Scientist: The target is an FMN-binding protein from the Bacteroidota/Chlorobiota group, possibly one domain of it: MSTIKKFQITSIIFFCLCTLVHGQEIKKATEAILRSELGKAISLKEEKLVIPGIAKKKAEGAAKQKFSNDFIYVYTASEKGKVKGYGFLDNVYGKAMPITFLVIFDPKGNIISSSIVKYREPYGGEVADKDWNKQFKGKNSGSDYTVGKSIDAISGATISVNSVTKGIKKLAVLFHEII

The starting design is a 94-residue minibinder: MKKKLTKKEKLKRKMDKSLREYLKSAKKNGLTKKEALKKLFDFEDEDERQAYYNFIKNNYIDDDEDVDLDELKEYVDEYLEEIEDDDFDYDDDD

Modelled complex:
């Protein structure tokens, strides 16, 4: 990149465009995953929900992890007027940066799938592996999430494995407080 | 920390350490500093940026400290602007 491309005018134009299409790449990836897991023809309703204080404390206590925000994005997936599932989109942390992930629940709060939507660090991204994420299928708020027992550790990705696993448990508990 | 400047210095040290570790890893994986910083600052929206502010608060600020969230946000934004400058030296961690 030349010094001219670092010029303020270029940065301002790029920033404005990103602001106008706020969250579009993550939203597109999230919706693609939901359609892949629940069907191409589902209707999706996105809601940005403020997490009630009692629900927040309960989920944080159970998972031993604080929420990154006081809100969460919830996607309700429906087909022919019947709810097929719910997508919870949230952030947890690796070593230094957010890990954006999606947990899809059936209407009873059992996990259908867990996916990494955006991973920003140069390593530890093995938590995006589909085989590793399959371990969460069928788990719920009452399941065991102990890394090294019910959930495989990943050499070289310890911080991210622990953080994502806690995040998934946290959302499984939150499901019953807000759905 | 008894002075606001001391709090900022301690926070800066933690953020700098984290950034240096990230940049070292990026270098090992064949990324230039510019490419690594671009990936790091690829916040798509304000919600991602808010998650970063809350991470800093939850992990680098003691729970019993009275932190003005607007001041924290402003300081973090200033920090991010500084490391986008080509002057940041990620090689001095010997």
């Amino acid at each position: 990149m030349s010094t001219i491309k670092k010029f303020q005018i270029t940065s301002i134009i790029f920033f404005c465009l990103c602001t106008l299409v706020h969250g579009q790449e993550i939203k597109k990836a999230t919706e693609a995953i939901l359609r892949s897991e629940l069907g191409k023809a589902i209707s999706l309703k996105e809601e940005k929900l403020v997490i009630p204080g009692i629900a927040k404390k309960k989920a944080e206590g159970a998972a031993k992890q604080k929420f990154s925000n006081d809100f969460i994005y919830v996607y309700t997936a429906s087909e022919k007027g019947k709810v097929k599932g719910y997508g919870f989109l949230d952030n947890v942390y690796g070593k230094a940066m957010p890990i954006t992930f999606l947990v899809i629940f059936d209407p009873k709060g059992n996990i259908i799938s867990s996916s990494i939507v955006k991973y920003r660090e140069p390593y530890g991204g093995e938590v995006a592996d589909k085989d590793w994420n399959k371990q969460f299928k069928g788990k719920n708020s009452g399941s065991d999430y102990t890394v090294g027992k019910s959930i495989d550790a990943i050499s070289g990705a310890t911080i991210s494995v622990n953080s994502v696993t806690k995040g998934i448990k946290k959302l499984a508990v939150l499901f019953h407080e807000i759905i | 920390m008894k002075k606001k400047l001391t709090k900022k210095e301690k926070l800066k040290r933690k953020m700098d350490k984290s950034l240096r570790e990230y940049l070292k890893s990026a270098k090992k994986n064949g990324l230039t500093k510019k490419e690594a910083l671009k990936k790091l600052f690829d916040f798509e929206d304000e919600d991602e940026r808010q998650a970063y502010y809350n991470f800093i608060k939850n992990n680098y600020i003691d729970d019993d400290e009275d932190v003005d969230l607007d001041e924290l946000k402003e300081y973090v934004d200033e920090y991010l602007e500084e490391i986008e400058d080509d002057d940041f030296d990620y090689d001095d961690d010997d």

Which site are we considering?

Colleague: A surface of strands and loops that includes the target's Lys48, Tyr73, Tyr93, Met97, Pro98, Lys118 and Arg120. All structures and effects of sequence changes here are inferred from prediction, not measured. The starting design has no reliable placement, so its contacts are unknown.

Scientist: How would Asp47Tyr, in the binder's third helix, change the interaction?

Colleague: It likely wouldn't change it. The placement stays uncertain, so the starting design remains the parent sequence, the best so far.

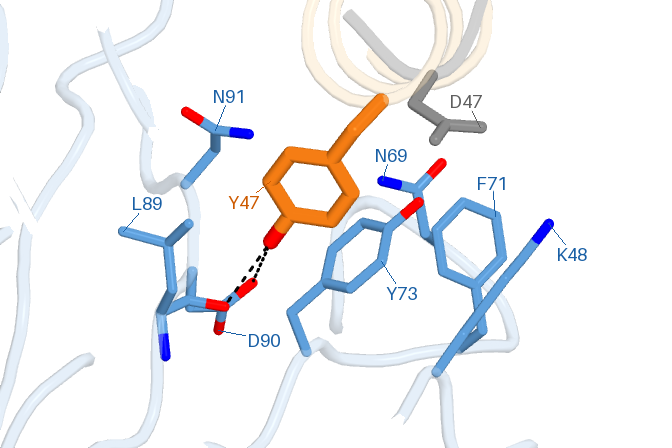
Asp47Tyr near target Lys48, Phe71 and Tyr73, with the old side chain gray, the new one orange and target residues blue. Here and below, any dashes link polar atoms that lie close in one sampled model; only those that persist from model to model count as bonds in the text.

Scientist: Is Glu46Asn, next door, likely to make the binder stickier?

Colleague: No, likely unchanged. Removing that charge leaves the binder unplaced, and the parent stays.

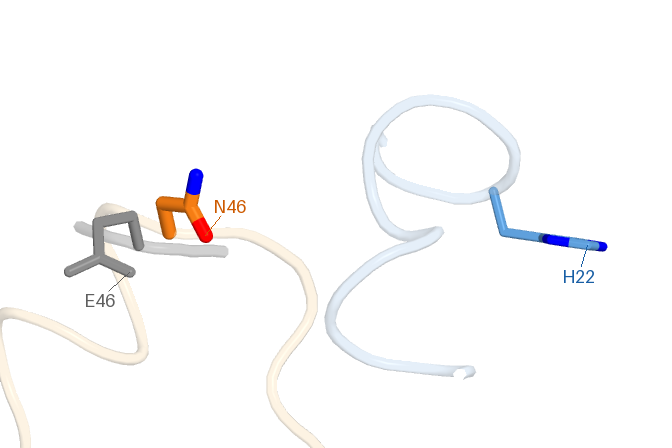
Glu46Asn near target His22.

Scientist: How would Tyr22Trp, in the first helix, change engagement?

Colleague: Predicted engagement stays about the same, so it isn't kept. Without a credible complex, this says little about which ring fits.

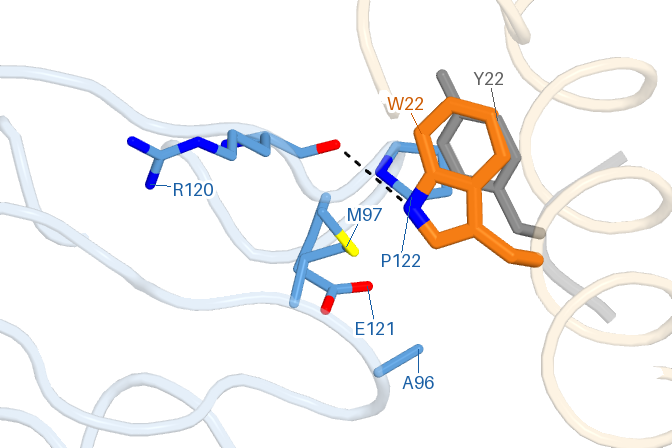
Tyr22Trp near target Met97, Arg120 and Pro122.

Scientist: After Ser25Glu/Ala51Val, in the first and third helices, how well does it bind?

Colleague: Probably better than before, and this becomes the parent sequence. A defined complex appears, with the binder's Glu25 against target Tyr123 and its Val51 against target Asn91 and Pro98. Valine may fill space that alanine leaves empty, but neither replacement is tested alone.

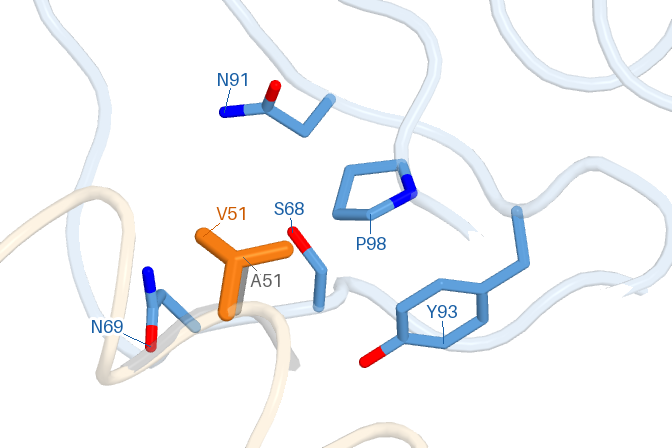
Ala51Val near target Asn91, Tyr93 and Pro98.

Scientist: Binder Leu40, in the second helix, touches target Met97. Binder Glu44, in a loop, rests on target Glu25 and Ile26, bonding to the latter's backbone. What does Leu40Ile/Glu44Gln do to complex formation?

Colleague: It is predicted to be unaffected, so the parent stays. The binder shifts, Ile40 still touches Met97, and Gln44 hydrogen-bonds to target Glu25. Relief of the repulsion between glutamates may be offset by losing Ile26.

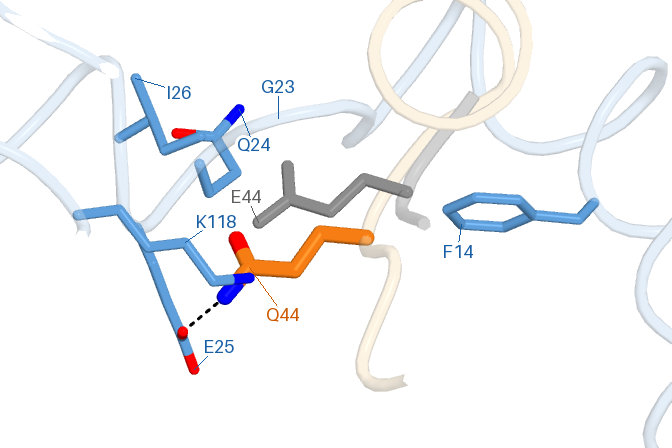
Glu44Gln near target Glu25 and Ile26.

Scientist: Binder Tyr52, in the third helix, also lies against Met97. How would Tyr52Phe change the interaction?

Colleague: It would be expected to weaken it, and is dropped. Phenylalanine still meets Met97, so the contacts don't explain why the hydroxyl matters.

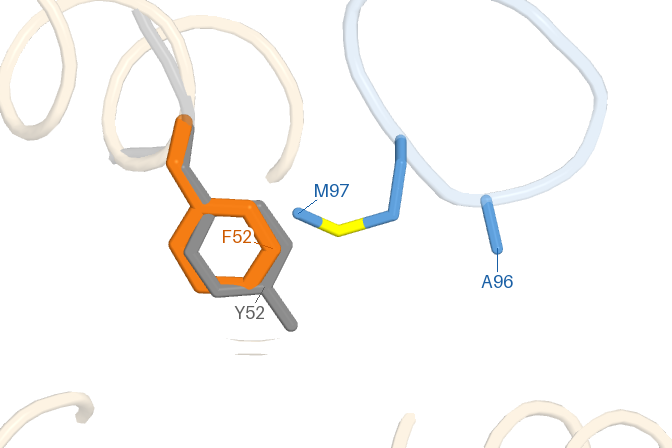
Tyr52Phe near target Ala96 and Met97.

Scientist: On that helix, binder Glu48 forms salt bridges with target Lys118 and Arg120. Is Glu48Met likely to make it stickier?

Colleague: No, likely far less sticky, and the parent stays. The binder loses its defined placement, presumably because neutral methionine cannot pair with those positive charges.

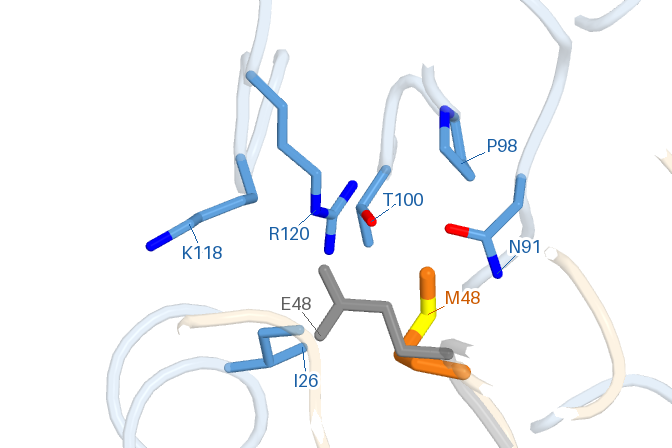
Glu48Met near target Lys118 and Arg120.

Scientist: Binder Phe41, in the second helix, has no consistent target contact. How would Phe41Leu change engagement?

Colleague: It strengthens predicted engagement and is carried forward. Leucine makes no lasting contact either, but binder Lys39 gains target Arg120 and Val51 gains target Tyr93, while binder Ala26 leaves target Pro122. The smaller side chain may let the helices settle differently.

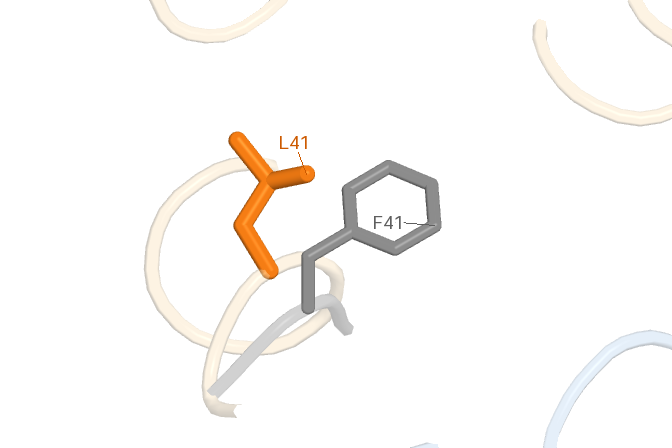
Phe41Leu, with the old binder overlaid on the new pose and no target residue close enough to draw.

Scientist: Binder Glu78 and Leu80, in the fourth helix, also lack persistent target contacts. After Glu78Phe/Leu80Gln, how well does it bind?

Colleague: Probably far less well, with no dependable placement, so both are discarded. Losing a hydrophobic leucine or adding an aromatic ring might disturb the binder's fold, but their effects can't be separated.

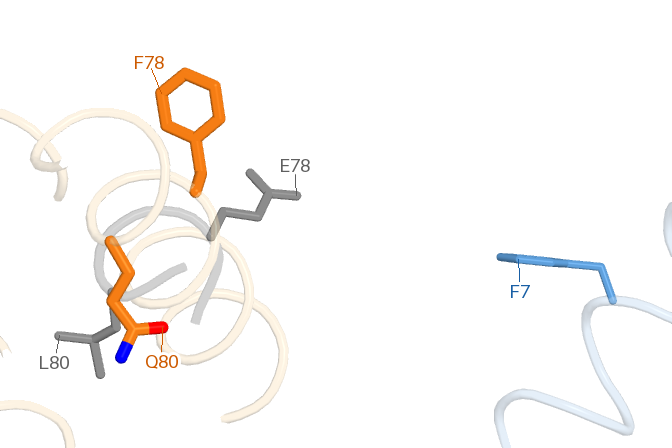
Glu78Phe/Leu80Gln, shown with target Phe7.

Scientist: Binder Asp47 now forms a salt bridge with target Lys48, touches Phe71 and hydrogen-bonds to Tyr73. What does Asp47Glu do to complex formation?

Colleague: It is predicted to be strongly disfavoured, so aspartate stays. Both polar links survive, but the binder shifts, the Phe71 contact goes, and Val51 loses target Tyr93. The longer acid may keep its partners by displacing the helix. Tyrosine's earlier neutral result came without a defined complex to disrupt.

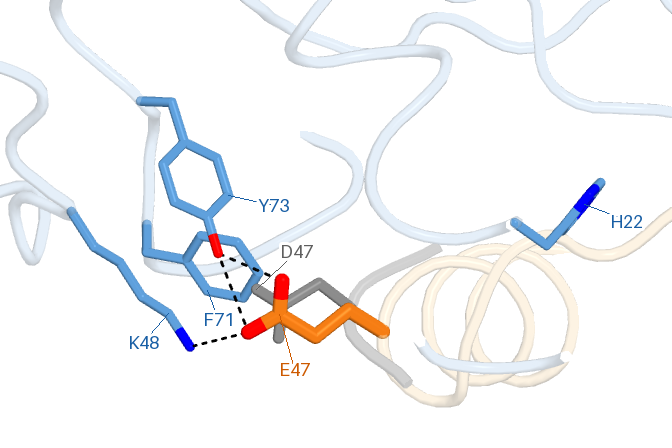
Asp47Glu near target Lys48, Phe71 and Tyr73.

Scientist: Binder Val51 sits against target Ser68, Asn91, Tyr93 and Pro98, with a backbone hydrogen bond to Tyr93. How would Val51Phe change the interaction?

Colleague: It would be expected to weaken it greatly, and valine stays. The ring also reaches target Asn69 and Val92, but the backbone bond disappears. It is probably too bulky for the helix to sit closely.

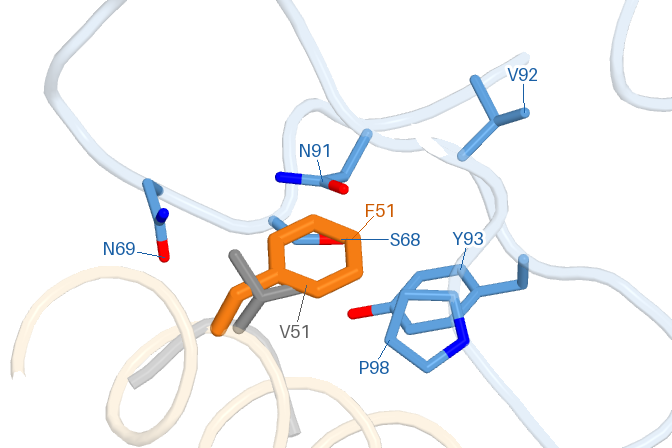
Val51Phe near target Asn91, Val92, Tyr93 and Pro98.

Scientist: Binder Ser18, in the first helix, just grazes target Ala96. Is Ser18Trp likely to make it stickier?

Colleague: No, likely less sticky, so it isn't kept. Tryptophan lies against target Ala96 and Met97, and binder Ala26 regains Pro122, but Val51 no longer nestles against Tyr93. Added bulk here may cost a better fit elsewhere.

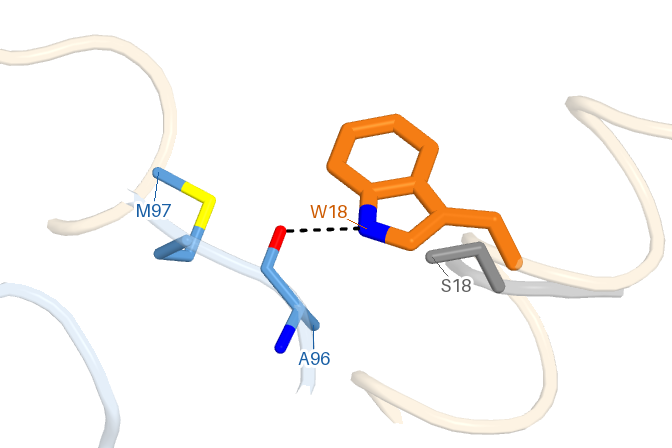
Ser18Trp near target Ala96 and Met97.

Scientist: Binder Tyr79, in the fourth helix, makes no regular target contact. How would Tyr79Leu change engagement?

Colleague: It sharply weakens predicted engagement and leaves the placement uncertain, so the parent stays. Target contacts offer no explanation, though the ring may support the binder's fold.

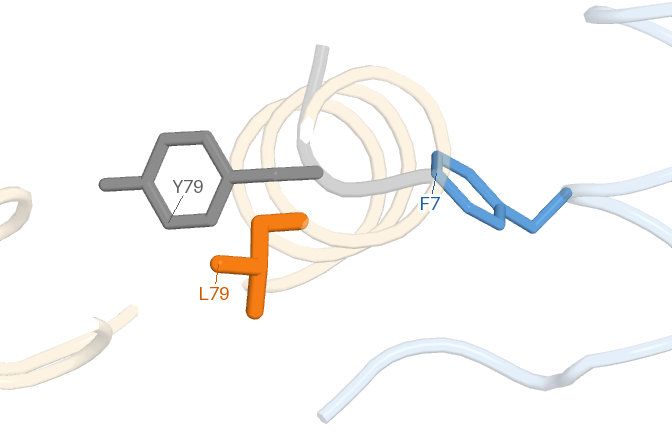
Tyr79Leu overlaid on the parent's pose, shown with target Phe7.

Scientist: Back to binder Glu48, paired with target Lys118 and Arg120. After Glu48Asn, how well does it bind?

Colleague: Probably far less well, and glutamate stays. Again no reliable complex emerges. Asparagine is polar but shorter and uncharged, which suggests polarity alone is insufficient.

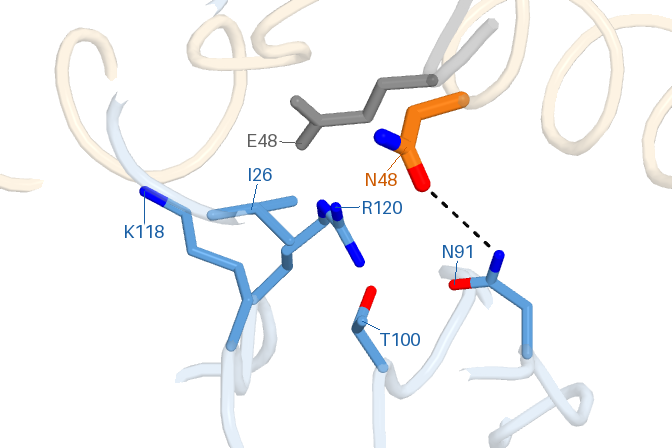
Glu48Asn near target Lys118 and Arg120.

Scientist: Further along that helix, binder Phe55 rests on target Tyr93 and Ala96, with a backbone hydrogen bond to Tyr93. Changing it together with that glutamate, what does Glu48Gln/Phe55Ser do to complex formation?

Colleague: It is predicted to be strongly disfavoured, and both are dropped. In a shifted complex, Gln48 touches target Ile26 and hydrogen-bonds to Thr100 and Arg120, without salt bridges. Ser55 only touches Tyr93, and binder Asp42 and Val51 lose backbone bonds. Lost charge fits the other variants at 48, but the missing ring may contribute too.

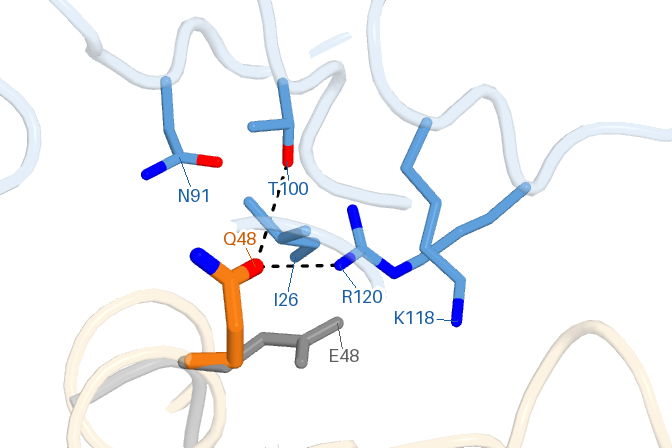
Glu48Gln near target Thr100, Lys118 and Arg120.

Scientist: Binder Leu40 still lies against target Met97. How would Leu40Gly change the interaction?

Colleague: It would be expected to strengthen it, and this becomes the parent sequence. Glycine only brushes Met97 and Arg120. Binder Leu41 takes up Met97 as Phe43 and Tyr52 leave it, while Lys39 gains target Glu121 and Ala26 regains Pro122. Removing the side chain may allow a rearrangement that similarly bulky isoleucine would not.

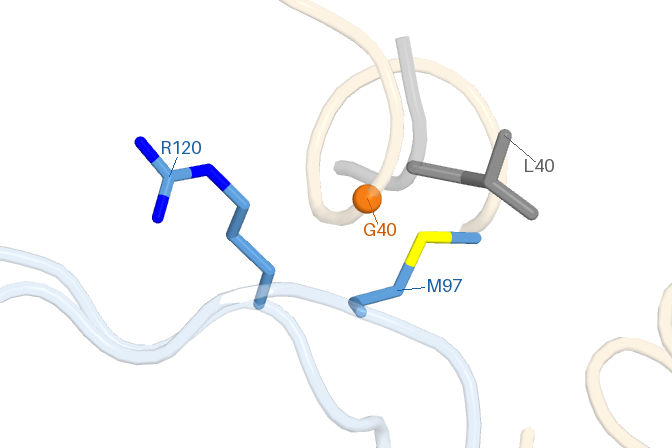
Leu40Gly near target Met97 and Arg120.

Scientist: Binder Asn58, in the third helix, skims target Tyr93. Is Asn58Gln likely to make it stickier?

Colleague: No, likely unchanged, so the parent stays. Glutamine just reaches target Lys66 and Phe67. Binder Asp42's backbone bond moves from target Lys118 to Arg120, Phe43 meets Arg120, and Glu44 pairs with Lys118, apparently an even trade.

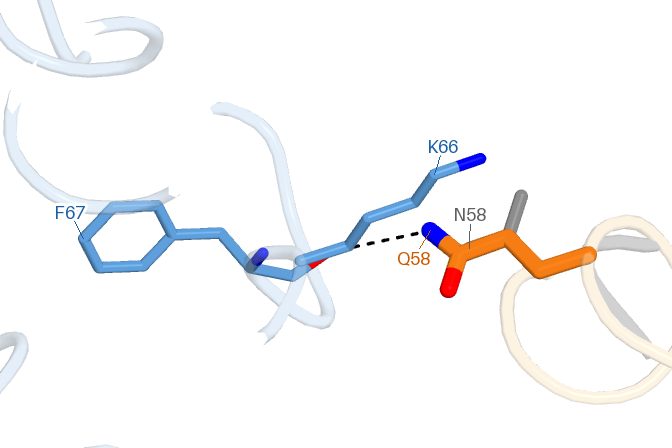
Asn58Gln near target Lys66 and Phe67, with the old binder overlaid on the new pose.

Scientist: Which design is best overall?

Colleague: The one carrying Ser25Glu/Leu40Gly/Phe41Leu/Ala51Val, predicted to bind far better than the start and with a confidently modelled interface: MKKKLTKKEKLKRKMDKSLREYLKEAKKNGLTKKEALKKGLDFEDEDERQVYYNFIKNNYIDDDEDVDLDELKEYVDEYLEEIEDDDFDYDDDD

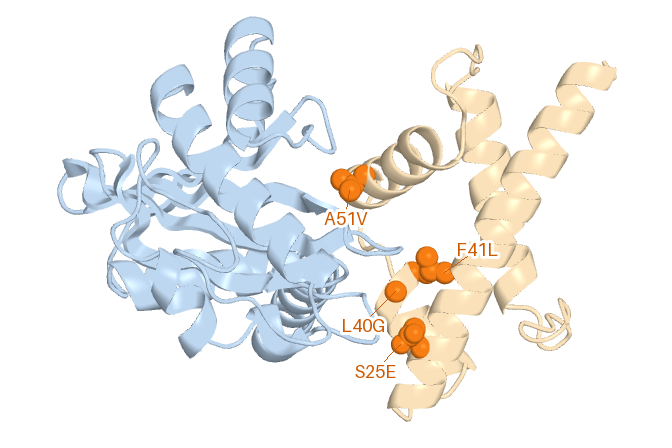
The final complex, with the target pale blue, the binder pale orange and side chains that differ from the start as orange spheres.

Scientist: What does this target want from a binder?

Colleague: The predictions favour a closely seated third helix. It carries glutamate at 48 for target Lys118 and Arg120, the shorter aspartate at 47 for target Lys48 and Tyr73, compact valine at 51 for target Asn91, Tyr93 and Pro98, and tyrosine at 52 beside Pro98. Glycine at 40 with leucine at 41 suits the surface around target Met97.

The modelled interface also uses binder Phe55 on target Tyr93 and Ala96, Tyr22 on Met97, Glu121 and Pro122, Asn54 on Ser68 and Asn69, and Glu44 on the backbone of Glu25 and Ile26, though the best side chains there are unsettled.

The predictions argue against neutralising binder position 48, lengthening the acid at 47, putting large rings at 18 or 51, or removing the hydroxyl at 52. They also favour leaving the fourth helix alone, Tyr79 especially, even though it doesn't grip the target.